Engineer: The target is the archaeal 6-carboxytetrahydropterin synthase QueD.

Target sequence: MRLCREFYFDSSHFLPNYKGKCETMHGHTYKLEIVVEGEIGNDGMVMDFHKIGDVVEKEVIDKIDHKILNDIIENPTAENIIVWVRGMLDGKLPLYSIKLWEGKGKWAELVCR

Starting binder: HRPRRLSRRERERLIELAVEFMERGITDPRAVARMFLNDPEARPIRGDFEQLAHYFNDIYETAYERYLARQ

Predicted starting complex, target first:
Amino acid sequence: MRLCREFYFDSSHFLPNYKGKCETMHGHTYKLEIVVEGEIGNDGMVMDFHKIGDVVEKEVIDKIDHKILNDIIENPTAENIIVWVRGMLDGKLPLYSIKLWEGKGKWAELVCR
Amino acid sequence: HRPRRLSRRERERLIELAVEFMERGITDPRAVARMFLNDPEARPIRGDFEQLAHYFNDIYETAYERYLARQ
């Protein structure tokens, strides 16, 4: 059985200018999807949705929301943000997958298994 | 929350603030952006990172050109 929680955060990062001069700032509202997997327990739940929320807010959202991502994640591409998120949640949630949207129609996904 | 449009006066004040940072040797775009996040005078662009990115690149580029012209 899989459970999903969705989170939003606003962050920016710097990319090299195409002409190689000064870095330029890019801002996004990101959507983060966290999927956990497990068996239905004696209480009828895999996990409390509030627990998933509390763990992800504390370990991920609170650290990156309203931040310049370059200060936290080296080369903060969508792929590298997902890898960092996995590292922050590893051992804390029974992760199945992590999906990150960098705006409409632009997403990356890591299946953790 | 919708991004608030900066007034002409607000934009000019932020450009001069960025020039002031550059005259103190703070010219790296990341460093200037950090100074904006922490400076009370930069309040108009803090708190909305889409708006920050939208205006920051214009403000920085204008300020840097102005800074160089004054050297």

Analyst: Nothing here is measured in a lab: the structures and the scores behind each outcome are all computed predictions.

Engineer: What do F49N and L52I do, both in the binder's helix 4?

Analyst: The design scores about level with the start, which remains the parent sequence. Neither has a reliable placement on the target, so there are no contacts to compare.

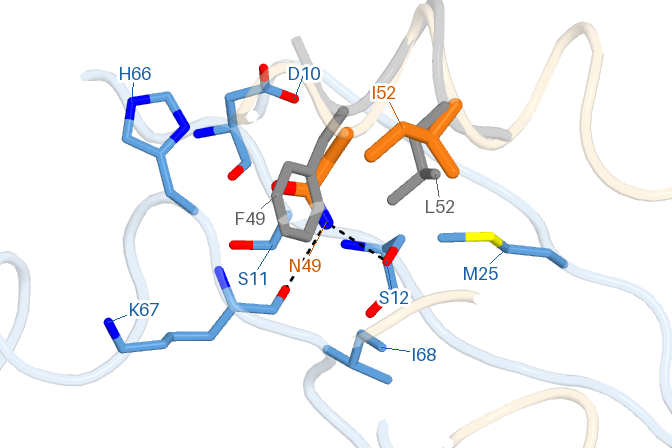
F49N and L52I near target S12, M25 and H66, with old side chains gray, new ones orange and target residues blue. These views use one predicted model apiece and draw its polar contacts as dashes; the text counts only contacts that most of the models share.

Engineer: And R30M and L37Q in helix 2, with A53G in helix 4?

Analyst: That design is inferior by the score and is dropped. Glycine can destabilize a helix, but the binder's position is still uncertain, and no contact explains the result.

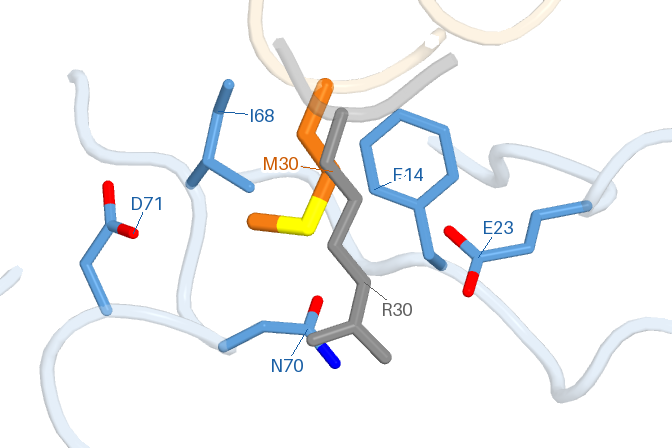
R30M with target F14, E23 and N70.

Engineer: What about E50I alone, in helix 4?

Analyst: It is predicted to strengthen binding and becomes the parent sequence. The binder now takes a defined position, with I50 against target D10. A glutamate there would put two negative charges close together, so removing that repulsion is a plausible reason.

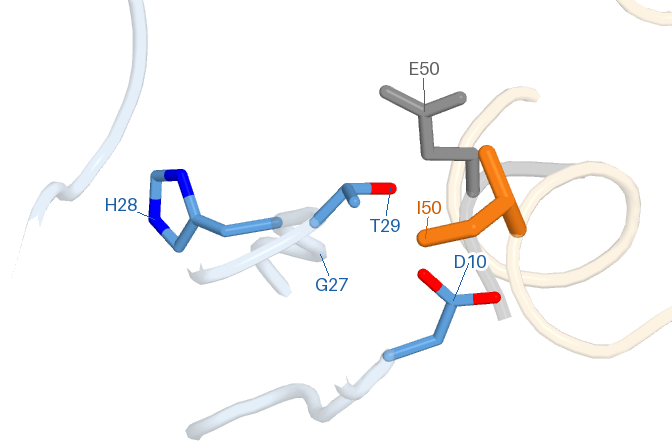
E50I with target D10, G27 and H28.

Engineer: How do P29I in helix 2 and P44R in helix 3 fare?

Analyst: The design scores above the parent sequence, and both replacements carry forward. Position 29 rests on target F14 before and after, while 44 has no consistent contact either way. Elsewhere, binder L37 gains packing with target M25, and binder I50 with target G27. Binder D28 is no longer close to the like charge of target E23, and binder Y60 leaves target C22. Removing prolines may let the helices settle differently, though neither replacement can be credited alone.

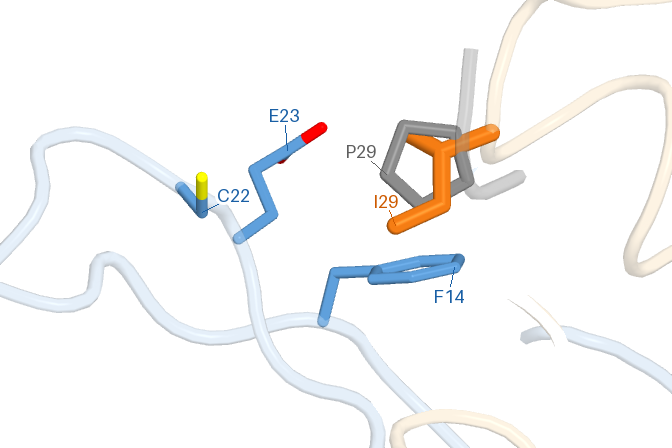
P29I with target F14, C22 and E23.

Engineer: What happens with F49Y and Y64R, both in helix 4?

Analyst: This is a better predicted binder and the new parent sequence. Tyrosine keeps phenylalanine's packing against target D10, S11, S12 and H66, and adds hydrogen bonds to target S12 and the backbone of K67. Position 64 makes no lasting contact in either form. The added hydroxyl is therefore the likelier explanation, although the two replacements arrive together.

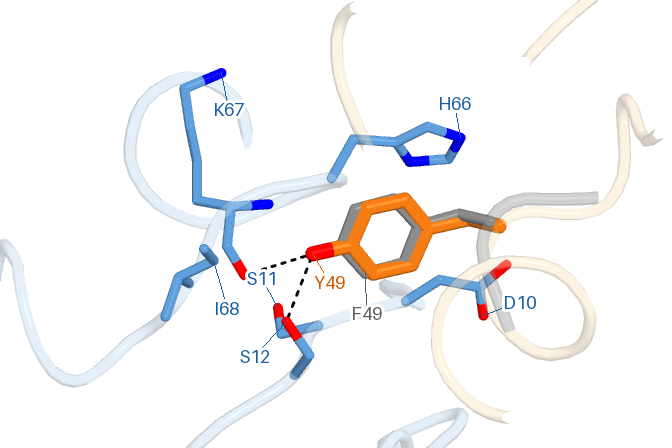
F49Y with target S12, H66 and K67.

Engineer: How about I29M in helix 2, with Y49I and F56L in helix 4?

Analyst: It scores far below the parent sequence, so none is kept. I49 still lies against the same target patch but lacks tyrosine's hydrogen bonds. M29 keeps target F14 but loses E23, which I29 also reaches in the parent sequence. L56 touches target F14 and M25, as F56 does. Binder L37 and N57 lose target M25 while binder L52 gains it, and binder D28 and D48 approach the like charges of target E23 and D10. The lost hydrogen bonds probably matter, but much else changes too.

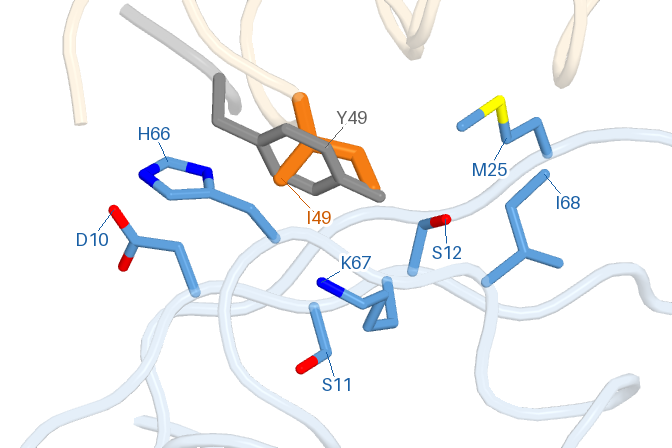
Y49I with target S12, M25, H66 and K67.

Engineer: What do I50A and H54N do in helix 4?

Analyst: The design is superior by the score, and both join the parent sequence. A50 keeps isoleucine's contacts with target G27 and H28 but gives up D10. Where H54 has no stable contact, N54 sits against target G27 and hydrogen-bonds to its backbone. Glycine leaves its backbone accessible, which may suit a short amide beside a small neighbor. Binder Y49 also gains packing with target K67, while binder D48 comes near the like charge of target D10. The gain belongs to the pair.

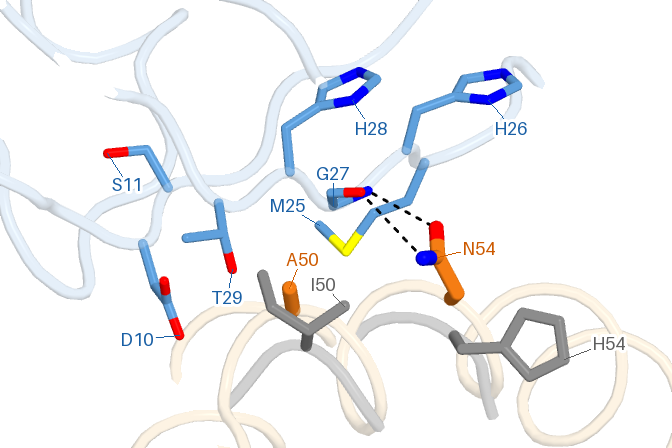
I50A and H54N with target D10, G27 and H28.

Engineer: And A33F, in helix 2?

Analyst: It is predicted to weaken binding greatly, so alanine stays. A33 lies against target F14, and with phenylalanine the binder has no dependable placement. Aromatic rings can pack well together, but this gap probably has room for little more than a methyl group.

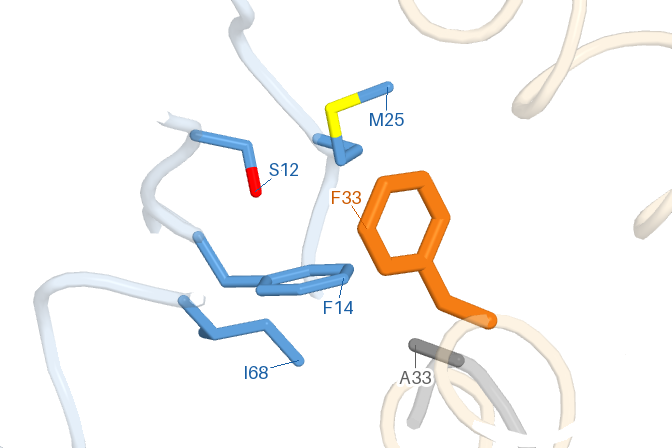
A33F with target F14, M25 and I68.

Engineer: What about I15V in helix 1 and D39S in a loop?

Analyst: The score is essentially unchanged, and the parent sequence stands. Neither position consistently touches the target before or after, which fits the neutral result.

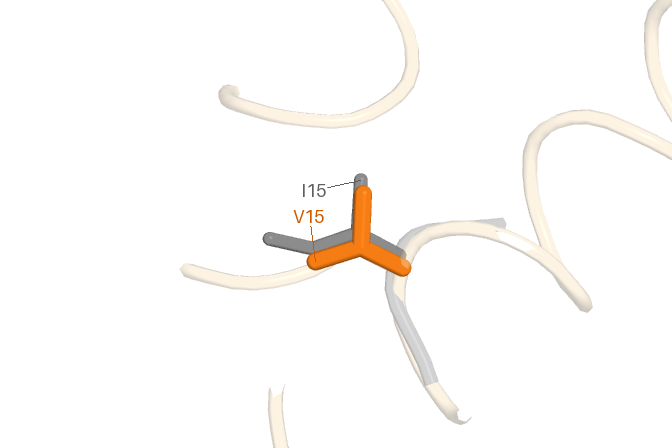
I15V, with no target residue near enough to draw.

Engineer: How does L37Q in helix 2 fare with A53G and Y60T in helix 4?

Analyst: That is a far poorer predicted binder, and it is discarded. In the parent sequence, L37 meets target M25 and I68, A53 also meets target M25, and Y60 has no steady partner. The variant cannot be placed with confidence. A polar glutamine and a missing methyl group may strip the hydrophobic cover from target M25, though the individual effects are not separated.

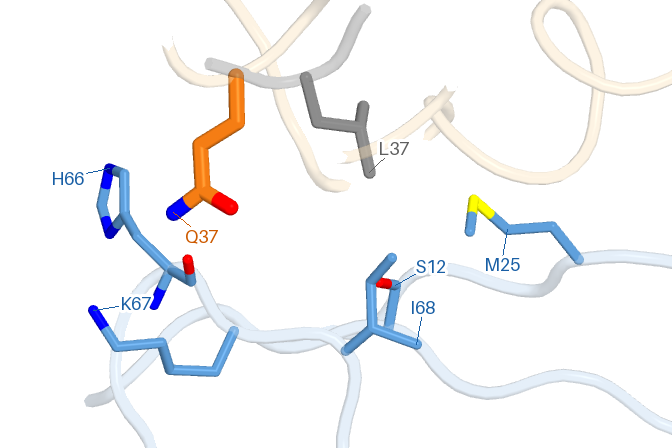
L37Q laid onto the earlier design's pose, with target M25 and I68.

Engineer: What comes of R2H, D39S and R46Q, all in loops?

Analyst: Together they score above the parent sequence, and all three carry forward. None has a persistent target contact before or after, so the contacts do not explain the gain.

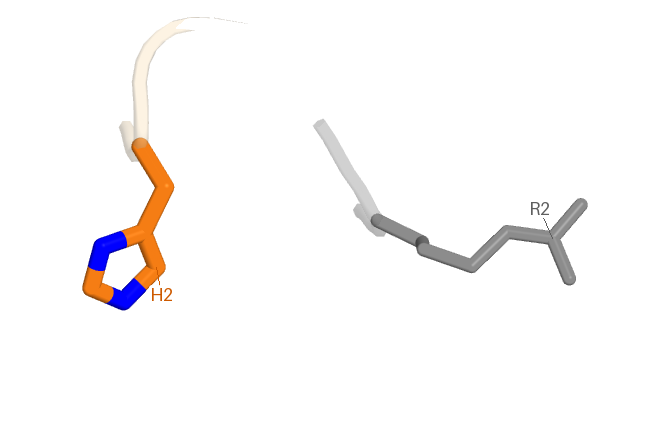
R2H, with the old binder laid onto the new pose and no target residue near enough to draw.

Engineer: And I29V and L37F in helix 2, with Y49F in helix 4?

Analyst: The design is far inferior by the score and is set aside. V29 keeps target F14 but loses E23, and F37 keeps target M25 but loses I68. F49 retains the ring's packing but loses the hydrogen bonds, which in this parent sequence reach target S12 and the backbones of K67 and I68. That again suggests the hydroxyl matters, although the lost packing at 29 and 37 may contribute.

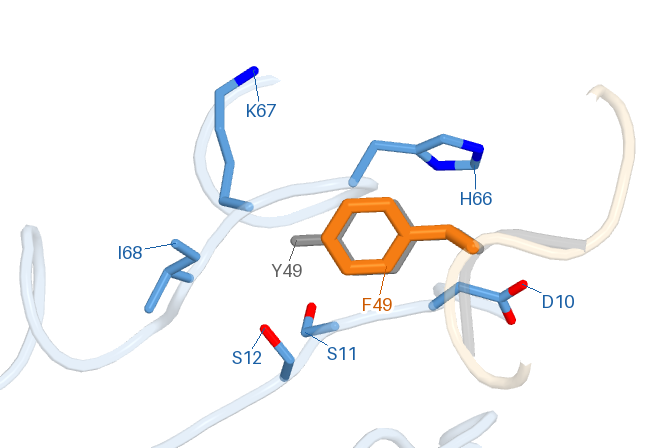
Y49F with target S12, K67 and I68.

Engineer: What do I29Y and A33E do in helix 2?

Analyst: They are predicted to weaken binding sharply, and neither is kept. I29 and A33 both rest on target F14, with I29 also reaching target E23, whereas the variant has no reliable pose. Glutamate brings bulk and charge to an apparently tight nonpolar contact, and tyrosine may add crowding.

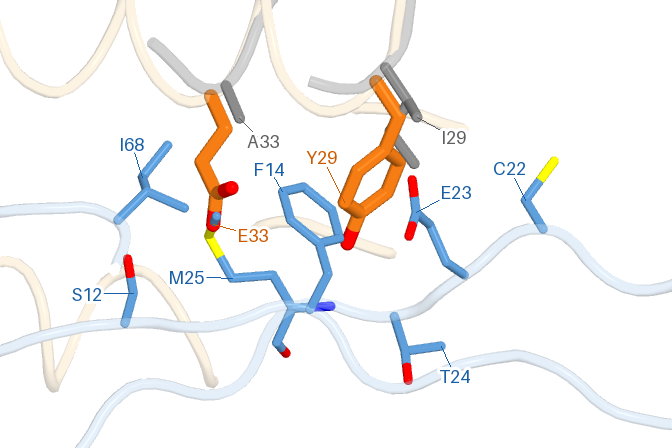
I29Y and A33E laid onto the earlier design's pose, with target F14 and E23.

Engineer: How about A33V in helix 2 with Y49M in helix 4?

Analyst: It scores far below the parent sequence, which stays. The binder's placement becomes uncertain. Methionine lacks the ring and hydroxyl that Y49 uses around target S12 and K67, and branched valine may be too large where A33 meets target F14. Either could be responsible.

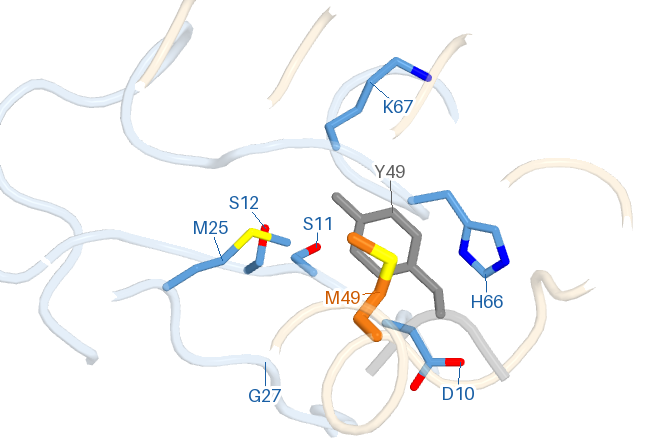
Y49M with target S12, H66 and K67.

Engineer: What does N57H do alone, in helix 4?

Analyst: It gives a poorer predicted binder, so asparagine remains. N57 fits against target T24 and M25 and hydrogen-bonds to the M25 backbone. Histidine only grazes target C22, E23 and T24. It can form hydrogen bonds too, but its ring apparently cannot match the amide's geometry here.

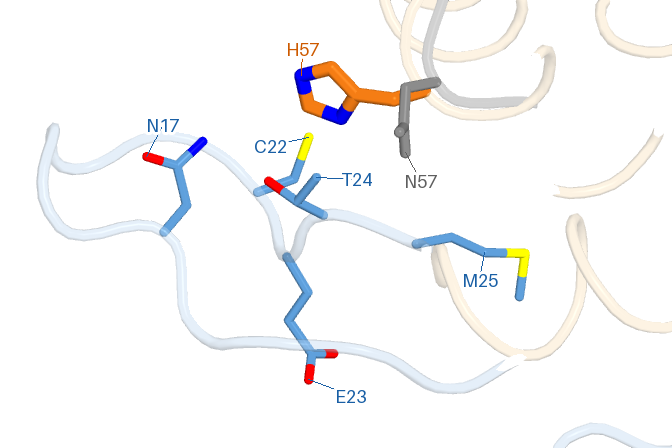
N57H with target C22, E23, T24 and M25.

Engineer: And Y49D with A53W, in the same helix?

Analyst: By the score it is greatly inferior, and it is dropped. No trustworthy pose remains. Aspartate removes Y49's ring and would bring negative charge near target D10, while tryptophan probably overfills the space where A53 meets target M25. Their shares of the loss are unknown.

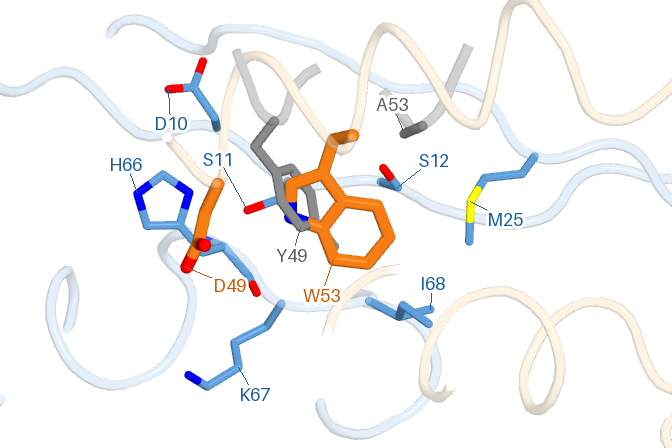
Y49D and A53W with target D10, S12 and M25.

Engineer: What about I29L in helix 2 and A50Q in helix 4?

Analyst: The design scores below the parent sequence and is not kept. Position 29 still touches target F14 and E23, and 50 still touches target G27 and H28. With the partners unchanged, the contacts leave the decline unexplained.

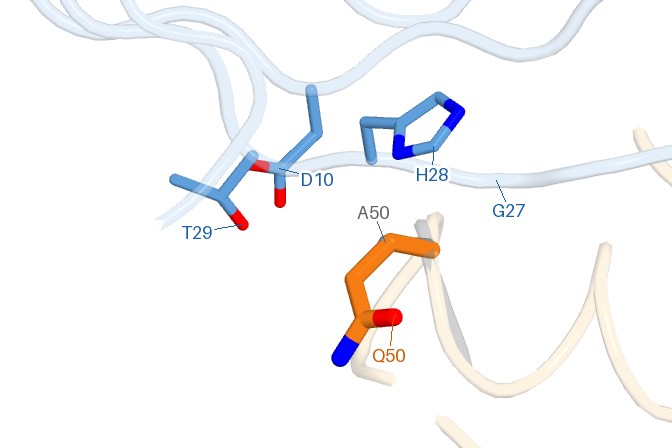
A50Q with target D10, G27 and H28.

Engineer: Which design is best overall?

Analyst: The one carrying R2H, P29I, D39S, P44R, R46Q, F49Y, E50A, H54N and Y64R. It scores far above the start and has a confidently predicted interface.

Final binder: HHPRRLSRRERERLIELAVEFMERGITDIRAVARMFLNSPEARRIQGDYAQLANYFNDIYETARERYLARQ

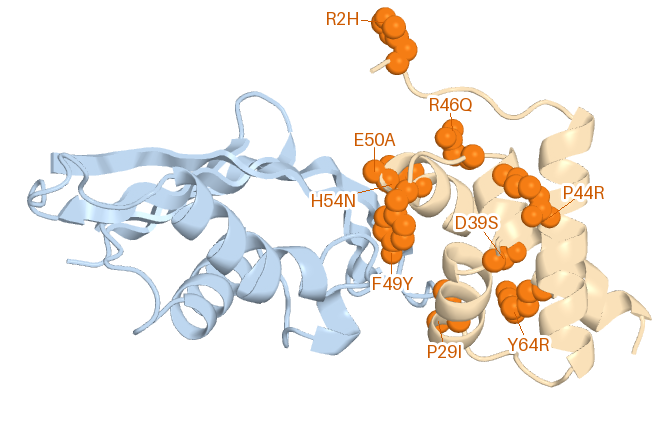
The whole final complex, with the target pale blue, the binder pale orange and side chains that differ from the start as orange spheres.

Engineer: What does this target want from a binder?

Analyst: The predictions favor close hydrophobic packing around target F14 and M25, flanked by hydrogen bonds that mostly reach the target's backbone. Binder helices 2 and 4 supply both. I29, L37 and F56 provide the larger nonpolar side chains, while A33 and A53 sit where space appears limited.

At binder position 49 they favor tyrosine, whose ring packs while its hydroxyl can bond to target S12 and the backbones of K67 and I68. Short amides at binder 54 and 57 suit the backbones of target G27 and M25, with a small, uncharged residue at binder 50. Binder R30 and R34 form modelled salt bridges with target E23 and D71, though no design isolates their value.

The predictions argue against bulk at binder 33 and histidine at 57, each seen as a lone replacement, and against glutamate at 50, near target D10. With less certainty, because the replacements come in groups, they also disfavor giving up Y49, making 37 polar or aromatic, and exchanging A53 for glycine or tryptophan.